The target is a bacterial protein containing a DUF6933 domain.

Target sequence: MKIRATSKLLNISGIASIKDESDPCETLPGEWYAGIMSLLRPGKFAVHFLHYPTYISIFIPGKSLNKLIPLLPQKVSSYLKRNGYSKLESSFQLNTSPEIFATNSRRMLGHMNQIKYALEYHFAIAYSIEEINFEHIEDQYLKYLFGGKYKGRNYIRPRDQLDNFLIQHTIDKQ

The starting design is a helical minibinder of 66 residues: SLLDNPKYRSGVLDMGSRQILAEAEDSPPAARTEENILALVRRYLPDFSPADQRRIARGLFEEVSQ

Folding the sequences together gives this model.
């Protein structure tokens, strides 16, 4: 399982920055971009895991990547099941050993920063952190538009990406 | 207000606009009226002023009407 973490997350986690220059994988299992965000309460953070090429998002409370990566397989499995994509679970290869690298994509970092600032606003106005429903946020992002400016209409929806992989998976089984 | 901070305002506006466009793209073309988009703006961007909401809705309506 390939993880590409931001410099801030690597530093907070005490993990060395290791570069991997390989081209992005356009198929499953893909790779996970990881960044840290504040819940705007003292000592309260979450890590945003953004998948390529599906663009699905998983949020896990905490700040130590080594402690959070072991939770990611169950979180992804739960996400796929509740959204009707359980047939893709094996294609994500969730039970493979993690490999942690620095981020290598300005595009993916841009997406993560936009999400970070918008969600931090919502965390700031929430009554309490206990009212933050990360599974609901993850499910809302399934329909989100990633990519180019809305005028260009060159955007990517995680739902469309998952639907396409599910169709291809069904074809491959025939 | 927190929306006086340009960082939060820009991020909230961009995320809300993308959510509204996503819902508009899922609706029939006949339902993509400025009135219906304004209703979405009020739902996704409730902390913006009514004047700003109308301005945002008109801009998004022009986008989906192309």
């Amino acid at each position: 399982m390939k993880i590409r973490a931001t410099s801030k997350l690597l530093n907070i986690s005490g993990i060395a920055s290791i570069k991997d220059e390989s081209d992005p994988c356009e198929t499953l299992p893909g790779e996970w971009y990881a960044g840290i965000m504040s819940l705007l309460r003292p000592g309260k953070f979450a890590v945003h895991f953004l998948h390529y090429p599906t663009y699905i998002s998983i949020f896990i409370p905490g700040k130590s990547l080594n402690k959070l990566i072991p939770l990611l397989p169950q979180k992804v499995s739960s996400y796929l099941k509740r959204n009707g994509y359980s047939k893709l679970e094996s294609s994500f290869q969730l039970n493979t050993s993690p490999e942690i690298f620095a981020t290598n994509s300005r595009r993916m970092l841009g997406h993560m920063n936009q999400i970070k600032y918008a969600l931090e606003y919502h965390f700031a106005i929430a009554y309490s952190i206990e009212e933050i429903n990360f599974e609901h946020i993850e499910d809302q992002y399934l329909k989100y538009l990633f990519g180019g400016k809305y005028k260009g209409r060159n955007y990517i929806r995680p739902r469309d990406q998952l639907d396409n992989f599910l169709i291809q998976h069904t074809i491959d089984k025939q | 207000s927190l929306l006086d901070n340009p960082k939060y305002r820009s991020g909230v506006l961009d995320m809300g606009s993308r959510q509204i466009l996503a819902e508009a793209e899922d609706s029939p073309p006949a339902a993509r009226t400025e009135e219906n988009i304004l209703a979405l703006v009020r739902r996704y961007l409730p902390d913006f002023s009514p004047a700003d909401q109308r301005r945002i809705a008109r801009g998004l309506f022009e986008e989906v009407s192309q």

The site spans a helical stretch of the target that includes Y117, A118, E120 and Y121, and a neighboring, largely looped region from Y141 to R159 that is rich in aromatic and basic side chains. The binder lies across both, mainly through its first helix. All structures and outcomes here come from computation, and no affinity has been measured. Every substitution is in the binder, and each design is made from and compared with the running best, initially the starting design.

## Design 1: G11A

Once G11A is adopted, the binder is predicted to bind the target more tightly. G11, in helix 1, only grazes target A118, whereas alanine rests against both Y117 and A118. The added methyl group probably fills a small space, and alanine also favors a helix more than glycine does. Elsewhere, the hydrogen bond to target Y155 passes from binder E25 to E63, and binder L21 loses contact with target Y150. G11A is carried forward.

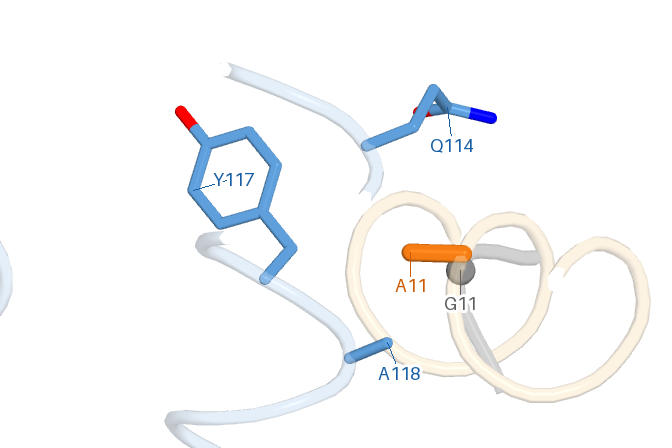
G11A beside target Q114, Y117 and A118, with the old side chain in gray, the new one in orange and target residues in blue, as in all close-ups. These views use one predicted model apiece and draw its polar contacts as dashes; the text goes by what most predictions agree on, which may be fewer bonds.

## Design 2: M15H and E63F

For M15H with E63F, the predicted binding verdict is strongly favorable. M15, in helix 1, lies against target A118, Y141 and Y144. Histidine keeps these contacts, reaches I115 and forms a hydrogen bond with Y141, as suits a polar ring among tyrosines. In helix 3, E63F gives up the hydrogen bond to target Y155 and makes no lasting contact in this model.

Binder E25 regains that hydrogen bond, and binder A22 and E23 engage target K143, the latter through a salt bridge. Binder A11 loses target A118, and binder R18 loses its bond to the target G147 backbone. H15 offers the more obvious explanation for the gain, but the substitutions are not tested separately. Both are carried forward.

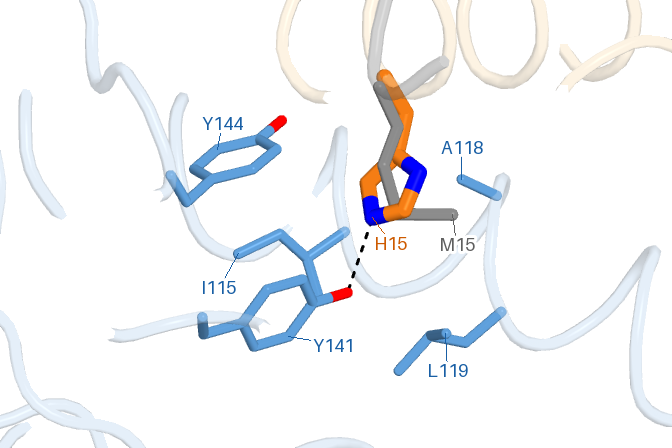
M15H with target I115, A118, L119, Y141 and Y144.

## Design 3: L21I, A22P, P28S and F61R

Together, L21I, A22P, P28S and F61R appear to impair predicted binding severely. The complex cannot be modelled reliably, so only the earlier contacts offer clues. Binder A22 sits against target K143 and L145, with a backbone hydrogen bond to R157, while L21 only brushes L145. P28 in a loop and F61 in helix 3 lie off the interface. Proline could distort helix 1 at a close contact, and arginine in place of F61 could disturb the fold, but neither effect is isolated.

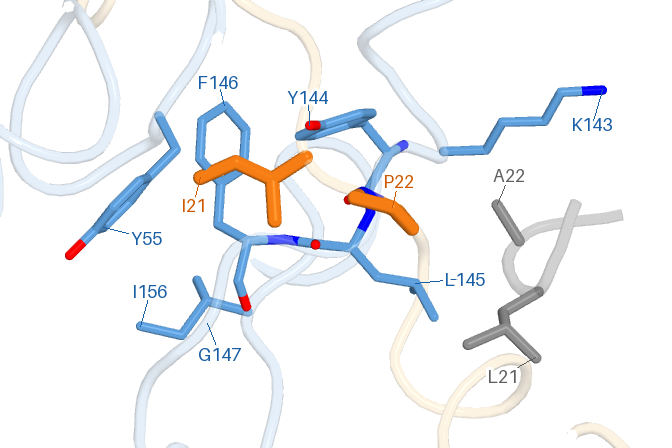
A22P and L21I, overlaid on the earlier design's pose, near target K143, Y144, L145, F146 and G147.

## Design 4: Y8E, D14S, E25L and D26N

With Y8E, D14S, E25L and D26N, predicted binding goes down sharply, and no dependable placement emerges. All four positions are in helix 1. In the running best, Y8 lies against target Y117 and hydrogen-bonds to E120, so glutamate would remove a ring and bring like charges together. E25L forfeits a hydrogen bond to target Y155, and D26N removes the charge that pairs with target R157 and R159. D14 has only a marginal contact with target Q114. Several of these losses may contribute.

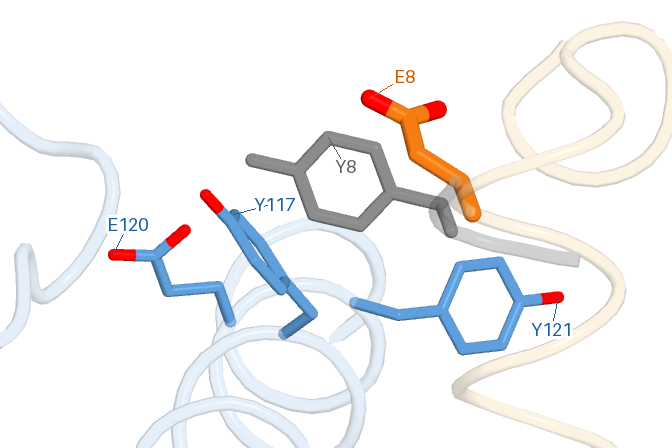
Y8E, overlaid on the earlier design's pose, with target Y117, E120 and Y121.

## Design 5: S65A

With S65A in place, the binder is expected to bind the target about as before. Position 65, at the end of helix 3, has no persistent target contact as either serine or alanine, which fits the neutral result. Binder A11 picks up a contact with target Q114 without evident benefit. The running best is unchanged.

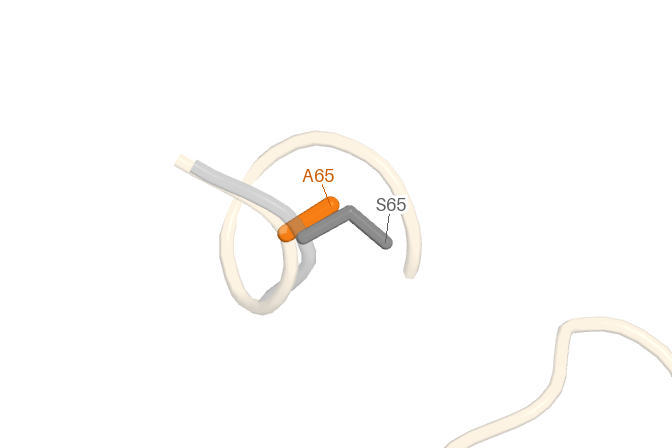
S65A, with no target residue close enough to be drawn.

## Design 6: L2H, Q19I, D26I and D47G

Looking at L2H, Q19I, D26I and D47G, the computed verdict on binding is strongly unfavorable, and the binder shifts on the target. H2, in the N-terminal loop, still meets target Y121, and I19, in helix 1, keeps Y144 and adds Q140. However, isoleucine at 26 cannot form the salt bridges to target R157 and R159, and only skims K143 and R157. Glycine at loop position 47 loses the aspartate's hydrogen bond and close contact with target Y121. Weakened polar anchors at both ends of the site plausibly account for the decline.

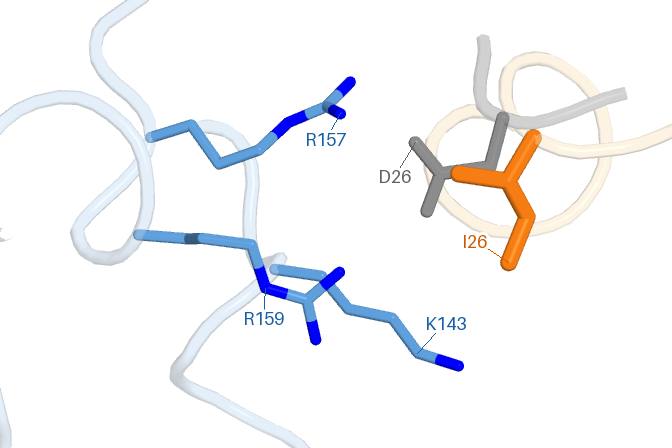
D26I with target K143, R157 and R159.

## Design 7: L2K, L3R, H15W and A22L

The combination of L2K, L3R, H15W and A22L appears to weaken modelled binding greatly, leaving the binder's position uncertain. The two leucines, which cover target Y121, become charged. Tryptophan must fit where binder H15 nestles among target I115, A118, Y141 and Y144, and leucine must fit where binder A22 approaches target K143 and L145. Crowding is a reasonable inference at both helix positions, although the individual effects are unknown.

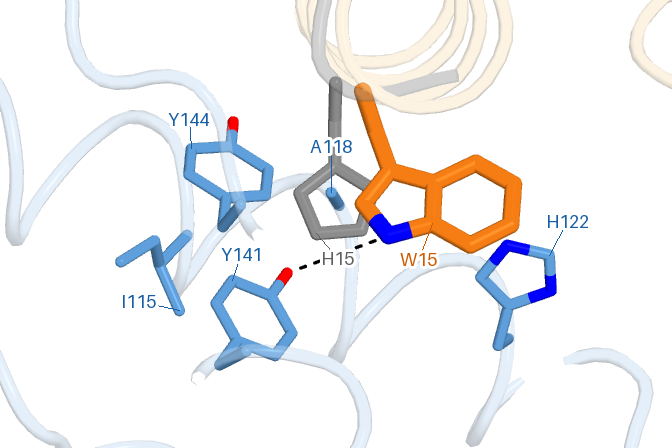
H15W with target I115, A118, H122, Y141 and Y144.

## Design 8: Y8F, V12A, E23K and D26I

Under Y8F, V12A, E23K and D26I, predicted binding falls steeply, with no trustworthy model of the complex. Each substitution removes something that helix 1 uses. F8 lacks the hydroxyl that bonds to target E120, and A12 offers less surface to target Y121. E23K replaces the salt bridge to target K143 with likely repulsion, while D26I again removes the partner of target R157 and R159. The loss cannot be assigned to any one change.

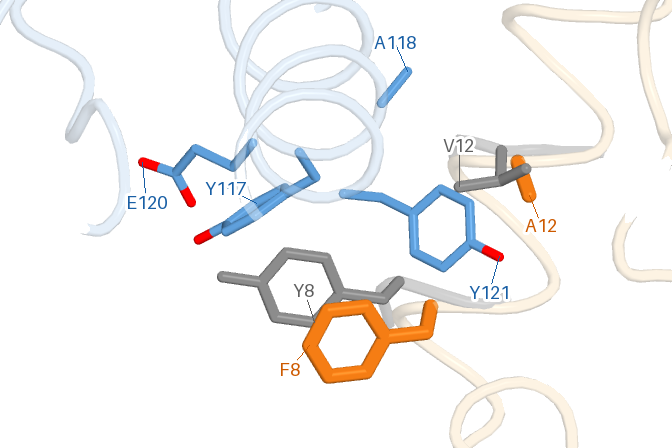
Y8F and V12A, overlaid on the earlier design's pose, with target Y117, A118, E120 and Y121.

## Design 9: S27A, A51E, D52E and R55Q

Once S27A, A51E, D52E and R55Q are introduced, the binder is predicted to hold the target more tightly. Position 27 is in a loop and the others are in helix 3, and none makes a sustained target contact before or after. Along helix 1, however, R18 gains contact with target L145 and recovers its hydrogen bond to the G147 backbone. Binder E25 exchanges its hydrogen bond to target Y155 for a salt bridge with R157.

The benefit therefore seems indirect, perhaps from a small adjustment of the fold or a more negative binder facing a basic patch. All four substitutions are carried forward.

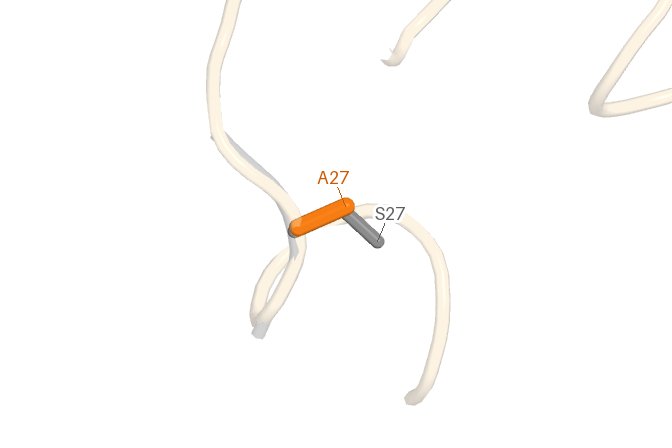
S27A, with no target residue near enough to be shown.

## Design 10: Y44H

For Y44H, the predicted effect on binding is unfavorable. Neither residue at this helix 2 position holds a contact with the target. Even so, binder R18 loses its hydrogen bond to the target G147 backbone, and binder A22 and E25 lose their polar links to target R157. Tyrosine may help support helix 1 from within the binder, but the contacts do not establish the cause. The running best keeps Y44.

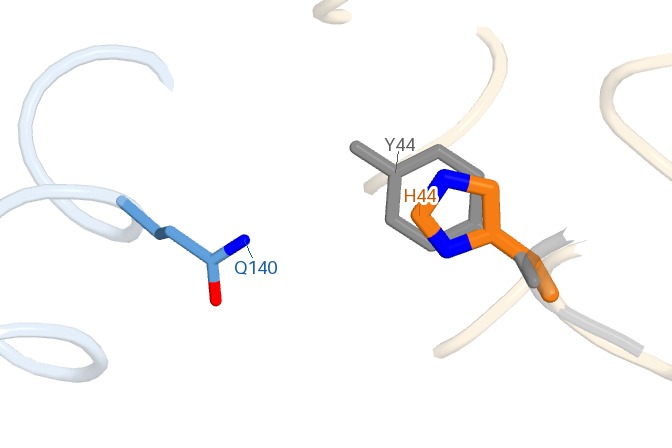
Y44H near target Q140.

## Design 11: L3I, K7E, D14A and V64G

L3I, K7E, D14A and V64G together appear to reduce predicted binding markedly, and the binder has no well-defined placement. In the running best, L3 touches target Y121 and K7 lies along target Y117. D14 is only at the fringe of target Q114 and K149, as V64 is of R153. Glutamate at 7 could be repelled by target E120, and glycine could loosen the end of helix 3, but these remain conjectures.

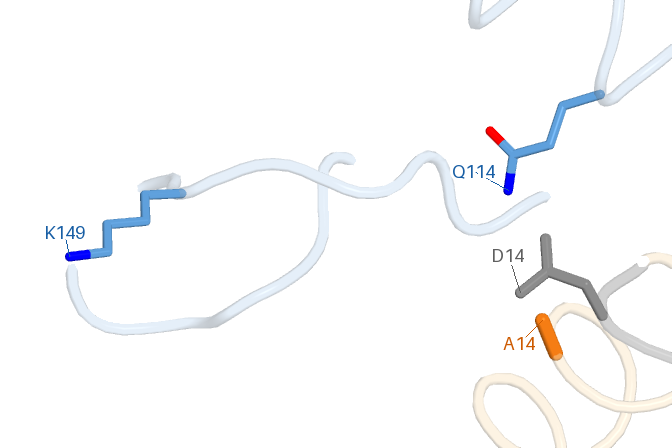
D14A with target Q114 and K149.

## Design 12: A11G

When A11G restores the original glycine, predicted binding goes down substantially. The alanine's contact with target Y117 gives way to faint contacts with Q114, Y117 and A118. Farther along the helix, R18 loses its contact with target L145 and its bond to G147, and E25 returns from target R157 to Y155. This single reversal agrees with design 1 and suggests that the methyl group helps seat the whole helix. A11 is retained.

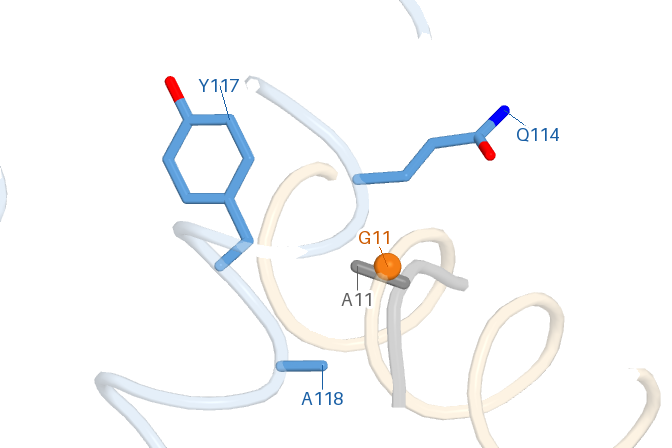
A11G with target Q114, Y117 and A118.

## Design 13: L2K

With L2K alone, the binder is expected to bind the target more loosely. Lysine in this loop still contacts target Y121 and also reaches A124. Binder S17 and L21 gain target Y150, and binder R18 bonds to the target G148 backbone. Binder F63, which touches target Y155 in the running best, loses that contact. The added contacts bring no net advantage, possibly because leucine is the better nonpolar cover for the Y121 ring. L2 stays.

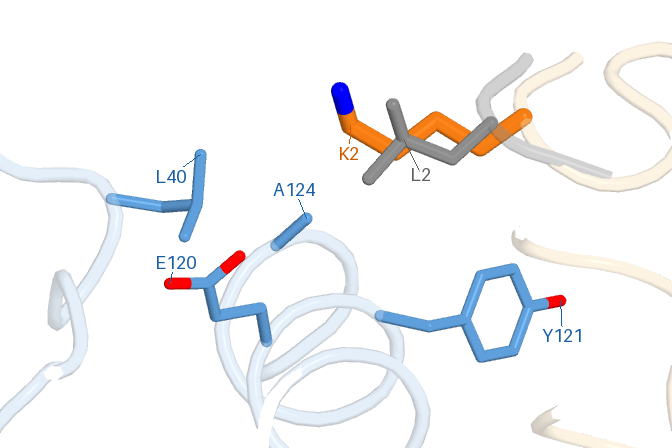
L2K with target L40, E120, Y121 and A124.

## Design 14: Y8R

Looking at Y8R, the modelled binding verdict is heavily unfavorable. Binder Y8 both lies against target Y117 and hydrogen-bonds to E120. Arginine could in principle pair with E120, yet it makes only glancing contacts with Y117, E120 and Y121. A rigid ring with a well-placed hydroxyl seems to suit this surface better than a flexible, charged chain.

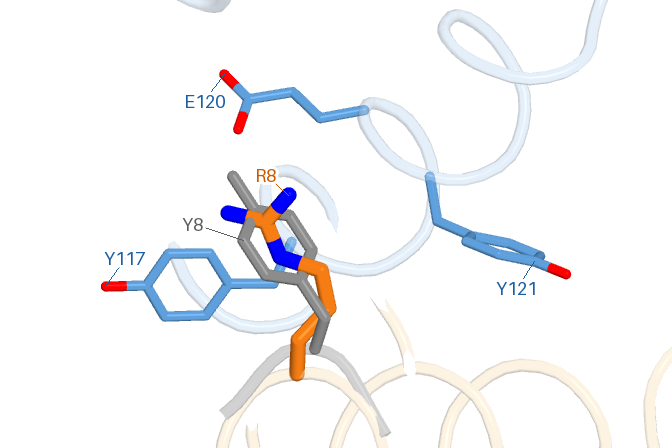
Y8R with target Y117, E120 and Y121.

## Design 15: A11W, R18N, Y44F and F63M

As a set, A11W, R18N, Y44F and F63M appear to damage predicted binding badly, and no credible arrangement of the complex results. Tryptophan is probably too large for the space that binder A11 fills beside target Y117. Asparagine is much shorter than binder R18, which lies along target Y144 and L145 and bonds to the backbone of L145 and G147. F63M removes a ring that by now rests against target R153 and Y155, while Y44F lies outside the interface. The separate contributions are unresolved.

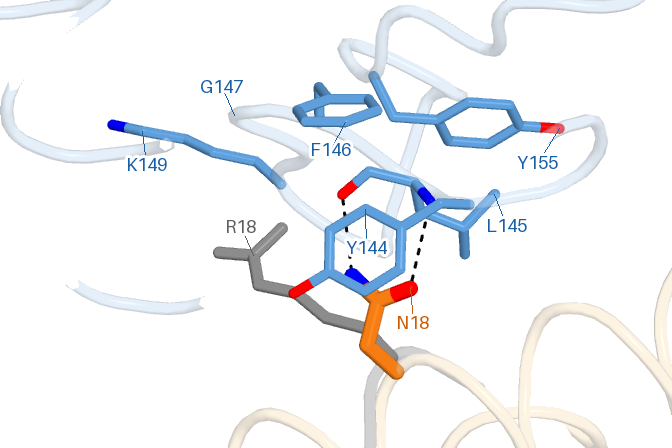
R18N with target Y144, L145, F146, G147, K149 and Y155.

## Design 16: Y8K

With Y8K, predicted binding drops sharply, and the binder can no longer be placed with confidence. Lysine lacks both the ring that meets target Y117 and the hydroxyl that bonds to E120. As with arginine, a charge complementary to E120 does not seem to compensate, so the running best keeps Y8.

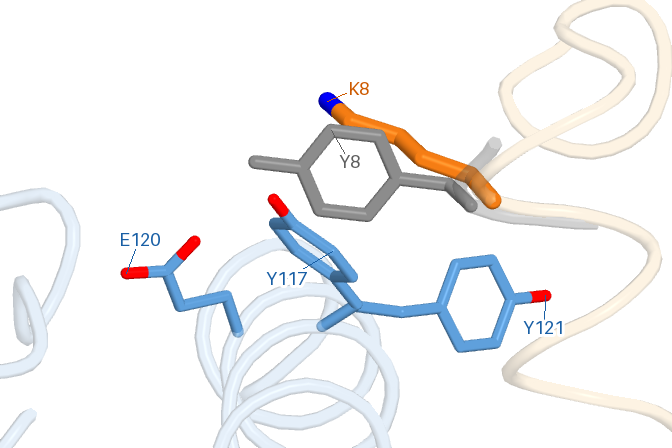
Y8K with target Y117, E120 and Y121.

## What the predictions favor

The best design overall is design 9, which carries G11A, M15H, S27A, A51E, D52E, R55Q and E63F. Its interface is modelled with confidence, and it is predicted to bind far better than the starting design.

Final sequence: SLLDNPKYRSAVLDHGSRQILAEAEDAPPAARTEENILALVRRYLPDFSPEEQRQIARGLFEFVSQ

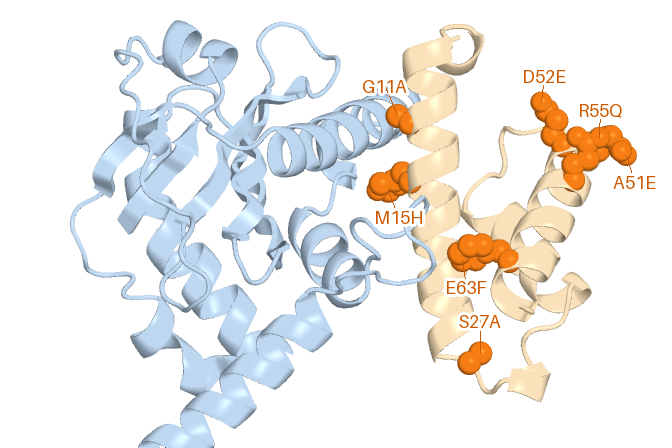
The final complex, with the target in pale blue, the binder in pale orange and side chains that differ from the start as orange spheres.

Against target Y117, E120 and Y121, the predictions favor close nonpolar contact supplemented by hydrogen bonds. Single substitutions support tyrosine at binder position 8, alanine at 11 and leucine at 2. Binder L3, K7, V12 and D47 complete this patch.

In the middle of the site, the favored binder has H15 bonding to target Y141, the long R18 reaching the target's loop backbone, and a small A22 beside target K143 and L145. At the basic end, acidic binder residues E23, E25 and D26 pair with target K143, R157 and R159, while binder F63 meets target R153 and Y155. Support for these positions comes from contacts and grouped substitutions, so it is less specific.

The predictions argue against glycine at 11, basic residues at 2 or 8, and histidine at 44, even though that position lies off the interface. More tentatively, they disfavor bulky residues at 11, 15 or 22, proline within helix 1, and removal of the acidic side chains that face the target's basic patch.